# A helical minibinder for a CHC2-type zinc finger protein

The target is a CHC2-type zinc finger domain-containing protein from Ktedonobacterales, possibly just one domain of it.

Target sequence: MTPEPLAFPRAARSTTTGLIAWVNEELDLRDVVEKTRPETALRDAGKGCIGWCPWHDDTSAQSDGTPGTPSLYVVRDKLHGWSWRCLSTNCGANSGPMHHAFDWLLWHCAGQLPQAMALANEWKGQRDE

The site consists mostly of strands and loops. The strands contribute A45, I50, Y73 and R85, and the loops add K47, W52, P70, L87 and N94. The 63-residue binder lays two helices across this surface.

Starting binder: NKKQKIIKILKIILPILSKIILKLMKKMYKSGKSSKTQDKILDILLDIYNIVWYIKSEVEKNQ

Predicted starting complex, target first:
Amino acid sequence: MTPEPLAFPRAARSTTTGLIAWVNEELDLRDVVEKTRPETALRDAGKGCIGWCPWHDDTSAQSDGTPGTPSLYVVRDKLHGWSWRCLSTNCGANSGPMHHAFDWLLWHCAGQLPQAMALANEWKGQRDE
Amino acid sequence: NKKQKIIKILKIILPILSKIILKLMKKMYKSGKSSKTQDKILDILLDIYNIVWYIKSEVEKNQ
């Protein structure tokens, strides 16, 4: 069942494309990551941040007993905005081009687009107040 | 074919670059403070890594 669109508000109504763009363009990904996955424990490094990847087990002791390796990288550049990647080749978040902020929400919601959209919409409503 | 050979080479290069970058990231993270030199090296290595990924993706698209 699909809700009917509102009668008049063109400029005020959020669309799927508009809400994704808002997340990618208006939110600070560092804040998004901290709010959704604080276990990443981001630290400044280079032009971005590094931390523990929440999508695979970064913290497991290696076979020689040493601690794991922080593999998450988060960066902002002028052309692409906020982006992130896991540098571990064993992690699905390693593959492909750099991920955007909305992709983080999608990964946080286990790939469930309606849940990621609901979260984004909730945050937009809070920010607009 | 040439495209498949390029993809195979890039698949070998990416894990090597990943290991180098991860060793640097681990060192920088444990210290809690990074030097300007470490920051520059990390930025360069990550740029190269992402360029290699981009090239691989473009070659794969054109198969």

All structures and binding effects here are computed predictions, not laboratory measurements. Every substitution is in the binder, and each mutant is built from and compared with the incumbent, the best design so far.

## Mutant 1: positions 30, 39 and 43

Together, K to F at position 30, D to N at position 39 and D to E at position 43 improve predicted affinity. On helix 1, K30 only grazes target R43, whereas F30 lies against target W52, a favorable aromatic pairing. On helix 2, N39 keeps the hydrogen bond to the target's G46 backbone and adds contact with A45. E43 still bonds to the backbone of target K47, though binder D47 loses its salt bridge to that lysine. No single substitution can be credited, and all three pass into the new incumbent.

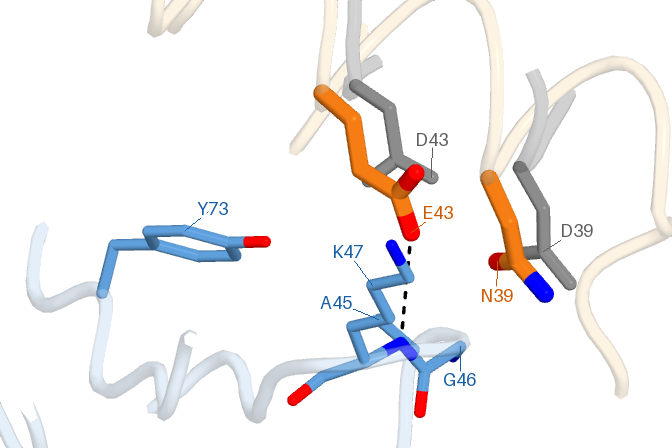
D to E at position 43 and D to N at position 39 beside target A45, G46, K47 and Y73, with old side chains gray, new ones orange and target residues blue. Throughout, dashed lines are the polar contacts of just the one model drawn; a bond that most other predictions lack is treated as absent in the text.

## Mutant 2: positions 30, 39 and 50

With F to E at position 30, N to L at position 39 and N to A at position 50, the modelled interaction weakens. E30 gives up the packing on target W52, L39 loses the bond to target G46, and A50 cannot hydrogen-bond to target R85. A new salt bridge from binder E43 to target K47 apparently fails to compensate.

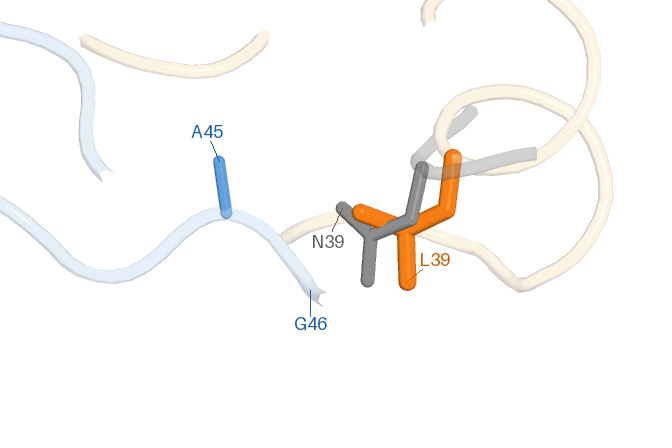
N to L at position 39, beside target A45 and G46.

## Mutant 3: positions 22 and 46

On this prediction, L to P at position 22 and L to K at position 46 would make binding far weaker, with no reliable placement on the target. In the incumbent, both leucines touch target L87. Proline tends to disrupt helices, and lysine brings charge to a nonpolar contact, so either could be responsible.

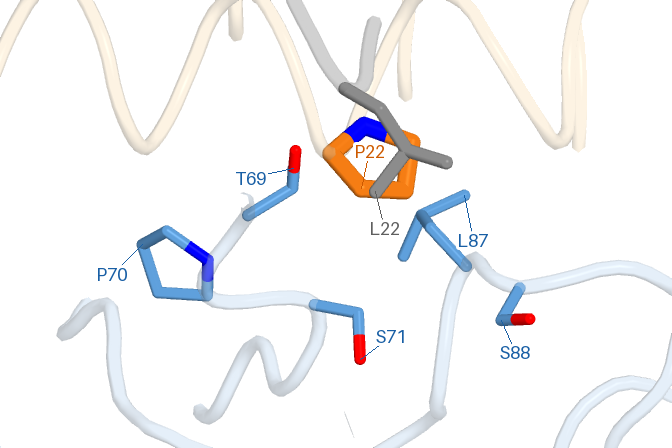
L to P at position 22, overlaid on the incumbent's pose near target T69, S71 and L87.

## Mutant 4: positions 46 and 50

Versus the incumbent, the mutant with L to P at position 46 and N to L at position 50 is predicted to bind much worse, and its position is uncertain. Proline may distort helix 2 where it meets target Y73 and L87, while leucine cannot replace asparagine's hydrogen bond to target R85.

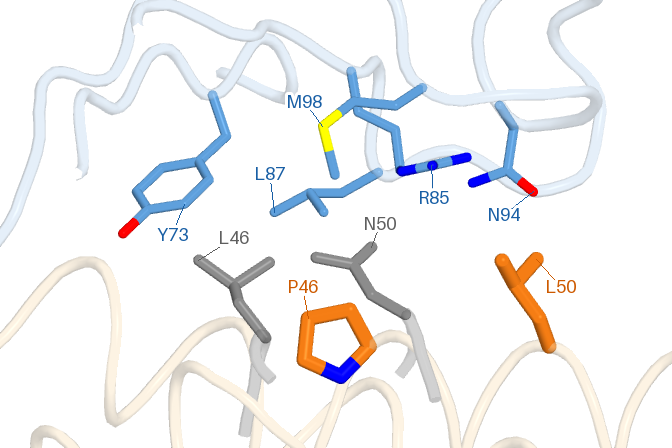
L to P at position 46 and N to L at position 50, near target Y73, R85 and L87.

## Mutant 5: positions 21, 29 and 53

Introducing I to W at position 21, Y to W at position 29 and W to N at position 53 severely compromises predicted affinity, leaving no dependable complex. The incumbent's Y29 nestles among target R43, I50, W52 and P70 and hydrogen-bonds to the A41 backbone, an arrangement that tryptophan may not fit. The other substitutions add bulk beside target L87 and remove it beside S95 and G96.

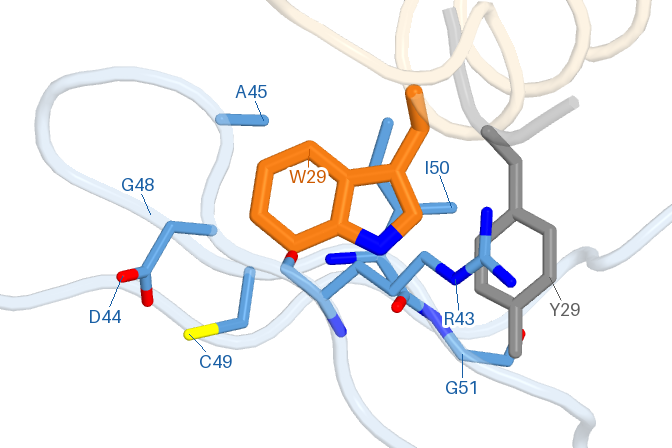
Y to W at position 29, overlaid on the incumbent's pose near target R43, I50 and G51.

## Mutant 6: positions 21, 42 and 43

With I to V at position 21, L to E at position 42 and E to Y at position 43, the computed interaction is greatly weakened and its geometry unclear. Binder L42 normally rests on target I50 and Y73, where burying a carboxylate would probably be costly. The accompanying changes, beside target L87 and K47, may also contribute.

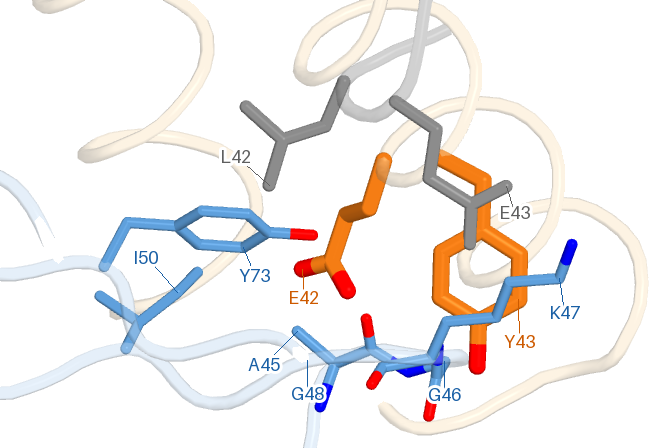
L to E at position 42 and E to Y at position 43, overlaid on the incumbent's pose near target K47, I50 and Y73.

## Mutant 7: positions 22, 28 and 42

Combining L to E at position 22, M to L at position 28 and L to I at position 42 is expected to make binding far weaker, with no trustworthy pose. Glutamate may be a poor neighbor for target L87, and the other two substitutions reshape the packing around target I50.

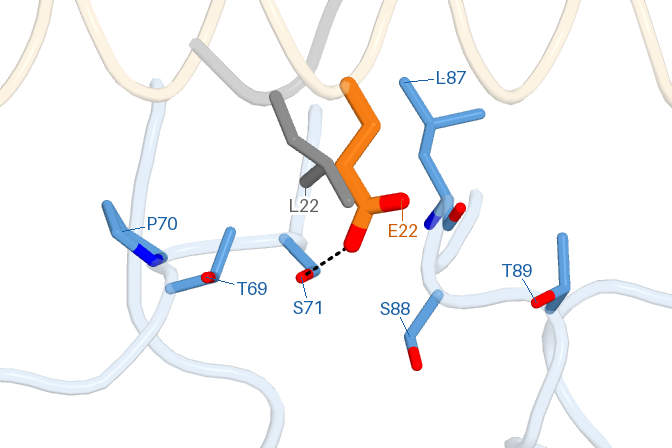
L to E at position 22, near target T69, S71 and L87.

## Mutant 8: positions 18 and 39

The mutant with S to Y at position 18 and N to S at position 39 binds much worse in the model and cannot be placed with confidence. The incumbent's small S18 hydrogen-bonds to the target's L87 backbone, where a ring may be too bulky. S39 offers less surface to target A45 and G46.

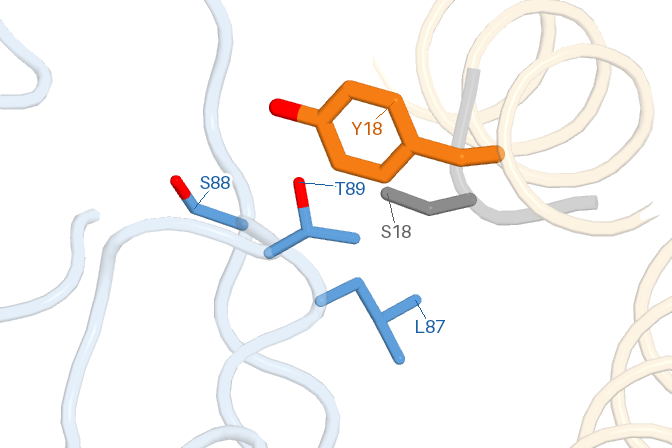
S to Y at position 18, near target L87, S88 and T89.

## Mutant 9: positions 25, 30 and 46

Together, M to D at position 25, F to M at position 30 and L to I at position 46 sharply reduce predicted affinity, and no credible pose emerges. Binder M25 sits against target I50, S71 and L87, a largely nonpolar patch that likely disfavors a short, charged aspartate. The mutant also gives up the ring facing target W52 and changes the shape facing Y73.

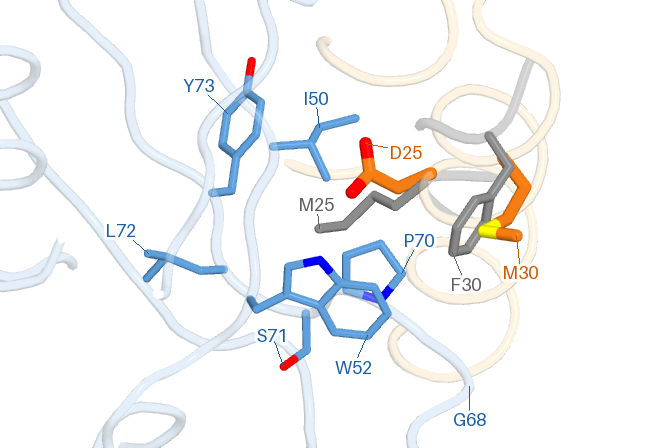
M to D at position 25 and F to M at position 30, overlaid on the incumbent's pose near target I50, W52 and S71.

## Mutant 10: positions 43 and 50

With E to D at position 43 and N to H at position 50, the predicted interaction weakens. D43 still bonds to the target's K47 backbone, but H50 merely brushes target R85, losing the hydrogen bond. Binder M28 and L42 also shift from target I50 to A45. Both losses are plausible causes.

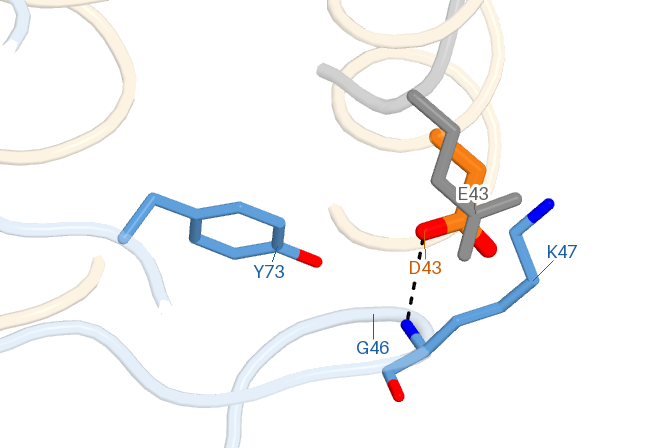
E to D at position 43, beside target G46, K47 and Y73.

## Mutant 11: positions 22, 29 and 39

On this prediction, L to Y at position 22, Y to W at position 29 and N to M at position 39 would make binding far weaker, leaving the arrangement unresolved. All three enlarge side chains already touching the target, so crowding is possible. W29 again accompanies a large loss, though it is never tested alone.

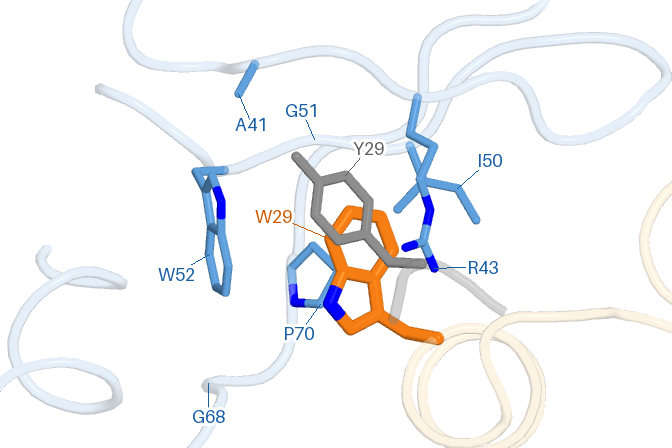
Y to W at position 29, among target A41, R43, I50, W52 and P70.

## Mutant 12: positions 18, 22 and 43

The mutant with S to Q at position 18, L to M at position 22 and E to F at position 43 is computed to bind much worse. Q18 retains the bond to the target's L87 backbone, but M22 loses target S71, and F43 trades the K47 backbone bond for packing on target V75. Binder L42 and Y49 also lose touch with target Y73 and R85, respectively. These scattered changes do not clearly explain so large a drop.

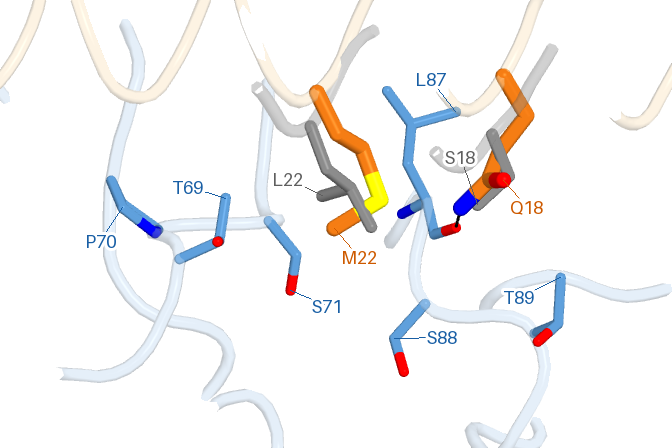
S to Q at position 18 and L to M at position 22, near target T69, S71 and L87.

## Mutant 13: positions 39, 43 and 49

Introducing N to L at position 39, E to W at position 43 and Y to T at position 49 lowers predicted affinity. W43 spreads across the target from A45 to Y73 and V75. However, T49 loses tyrosine's packing on target R85 and its hydrogen bond to N94, and binder M28 and L42 leave target I50. The new surface seemingly does not repay these losses.

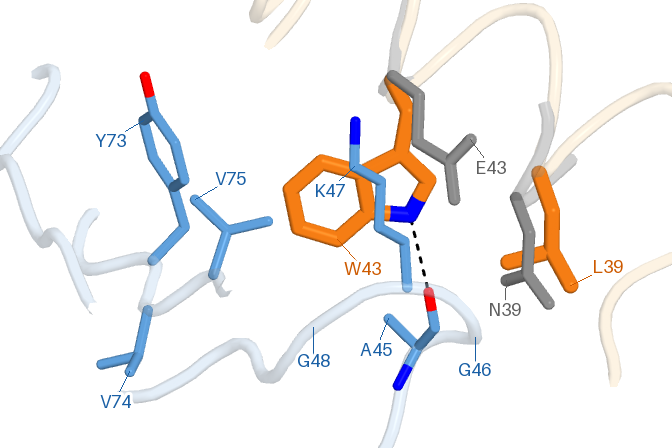
N to L at position 39 and E to W at position 43, near target A45, K47, Y73 and V75.

## Mutant 14: positions 22 and 46

With L to R at position 22 and L to K at position 46, the modelled interaction is far weaker. R22 bonds to the target's L87 backbone but leaves T69 and S71, while K46 abandons target Y73 and L87 for M98. The binder appears to have shifted, perhaps because lysine suits that nonpolar patch poorly.

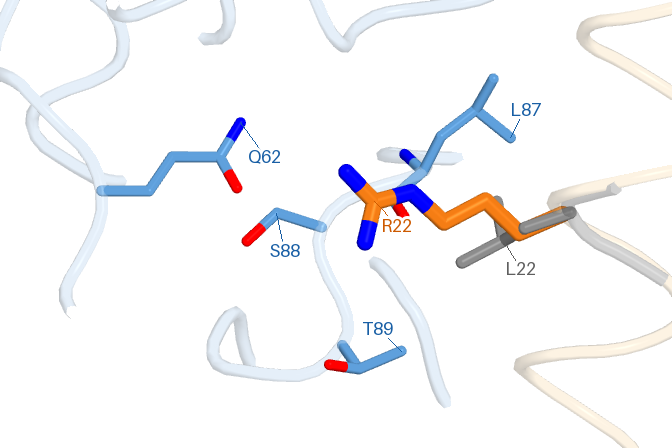
L to R at position 22, with the incumbent overlaid on the new pose near target Q62, L87 and S88.

## Mutant 15: positions 39, 43 and 49

Combining N to R at position 39, E to L at position 43 and Y to D at position 49 is expected to make binding much weaker, without a convincing pose. The first two make the binder more positive near target K47, which could repel it. D49 removes the ring that rests on target R85 and L87.

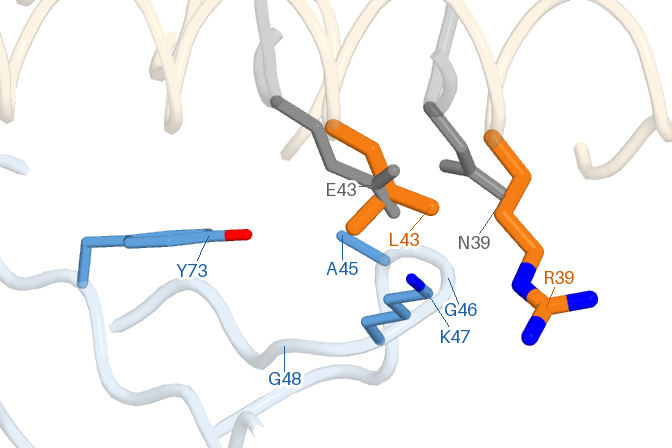
N to R at position 39 and E to L at position 43, overlaid on the incumbent's pose near target A45, G46 and K47.

## Mutant 16: positions 3 and 46

The mutant with K to L at position 3 and L to V at position 46 is predicted to bind better. Neither residue at position 3 has a lasting target contact. V46 keeps target Y73 but releases L87, while binder M25 gains target L72 and Y73 and binder Y49 packs against target N94. The smaller valine may let its neighbors settle closer, although an indirect effect of L3 remains possible. Both substitutions carry forward into the new incumbent.

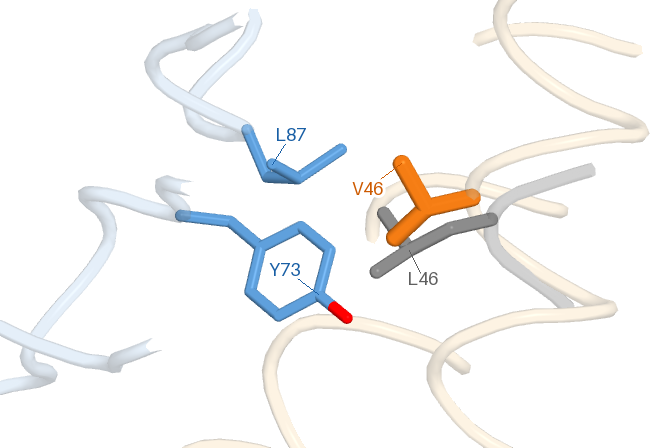
L to V at position 46, beside target Y73 and L87.

## Mutant 17: positions 15 and 57

Together, P to K at position 15 and S to I at position 57 leave predicted affinity about the same. K15, like proline, only skims target T89. I57 adds packing on target G96 and P97, but this peripheral contact brings no evident gain, and the incumbent stays.

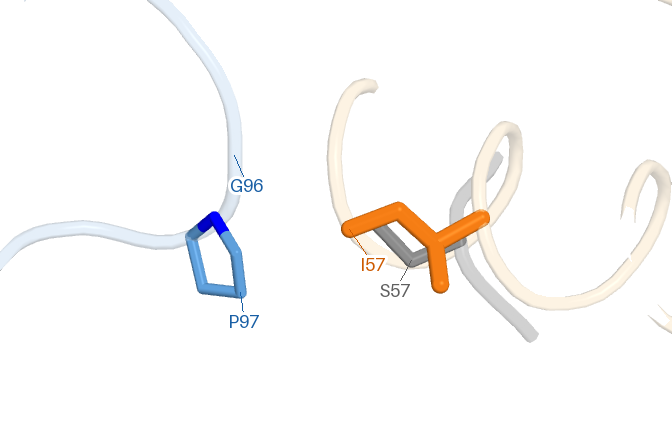
S to I at position 57, beside target G96 and P97.

## Mutant 18: positions 22 and 52

With L to K at position 22 and V to T at position 52, the computed interaction is greatly weakened and no pose is reliable. Binder V52 has no steady target contact, so suspicion falls on replacing the leucine that touches target T69, S71 and L87.

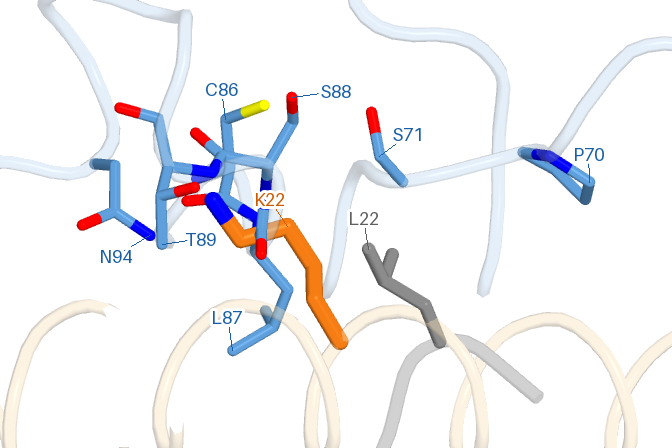
L to K at position 22, overlaid on the incumbent's pose near target S71, L87 and S88.

## Mutant 19: positions 22, 52 and 53

On this prediction, L to K at position 22, V to T at position 52 and W to M at position 53 would leave binding about unchanged. K22 lies along target T69 and L87 and hydrogen-bonds to S88, while M53 keeps target R85 and S95 but loses G96. Only M53 distinguishes this mutant from the previous one, and its contacts do not explain the recovery. Lysine can evidently be accommodated at position 22, so the previous loss deserves cautious reading. The incumbent stays.

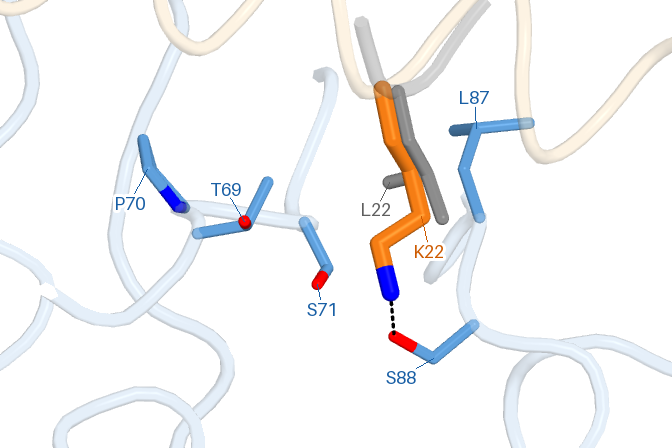
L to K at position 22, beside target T69, L87 and S88.

## The final design

The best design is mutant 16, which differs from the start at L3, F30, N39, E43 and V46. It is predicted to bind far better than the starting binder, through a confidently modelled interface.

Final binder: NKLQKIIKILKIILPILSKIILKLMKKMYFSGKSSKTQNKILEILVDIYNIVWYIKSEVEKNQ

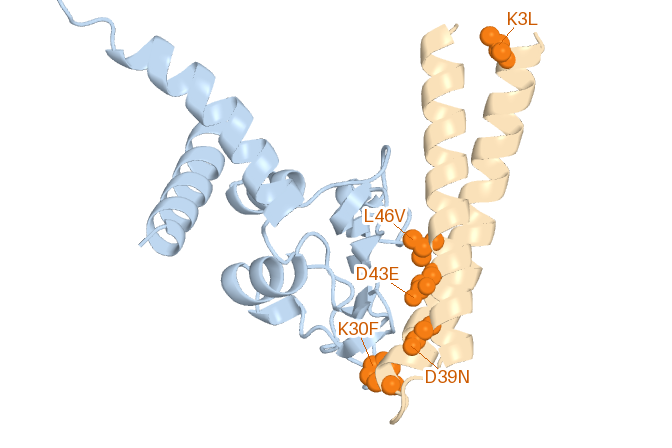
The final complex, with the target pale blue, the binder pale orange and side chains that differ from the start shown as orange spheres.

## What the target wants

The predictions favor a nonpolar center, with binder I21, L22, M25, M28, L42 and V46 covering target I50, Y73 and L87. Position 22 can accept lysine in one context. Aromatic residues flank this center: binder Y29 and F30 at target W52 and P70, and binder Y49 at target R85, L87 and N94. Binder W53 extends the interface to target S95 and G96, though methionine can serve there.

Polar side chains are favored at binder S18, E43 and N50, which hydrogen-bond to the target's L87 backbone, K47 backbone and R85, respectively.

The predictions argue against proline at positions 22 and 46, charge at 25, 42 and 46, larger rings at 18 and 29, and replacing Y49 or N50. Because every mutant combines substitutions, these preferences remain inferences from groups of changes.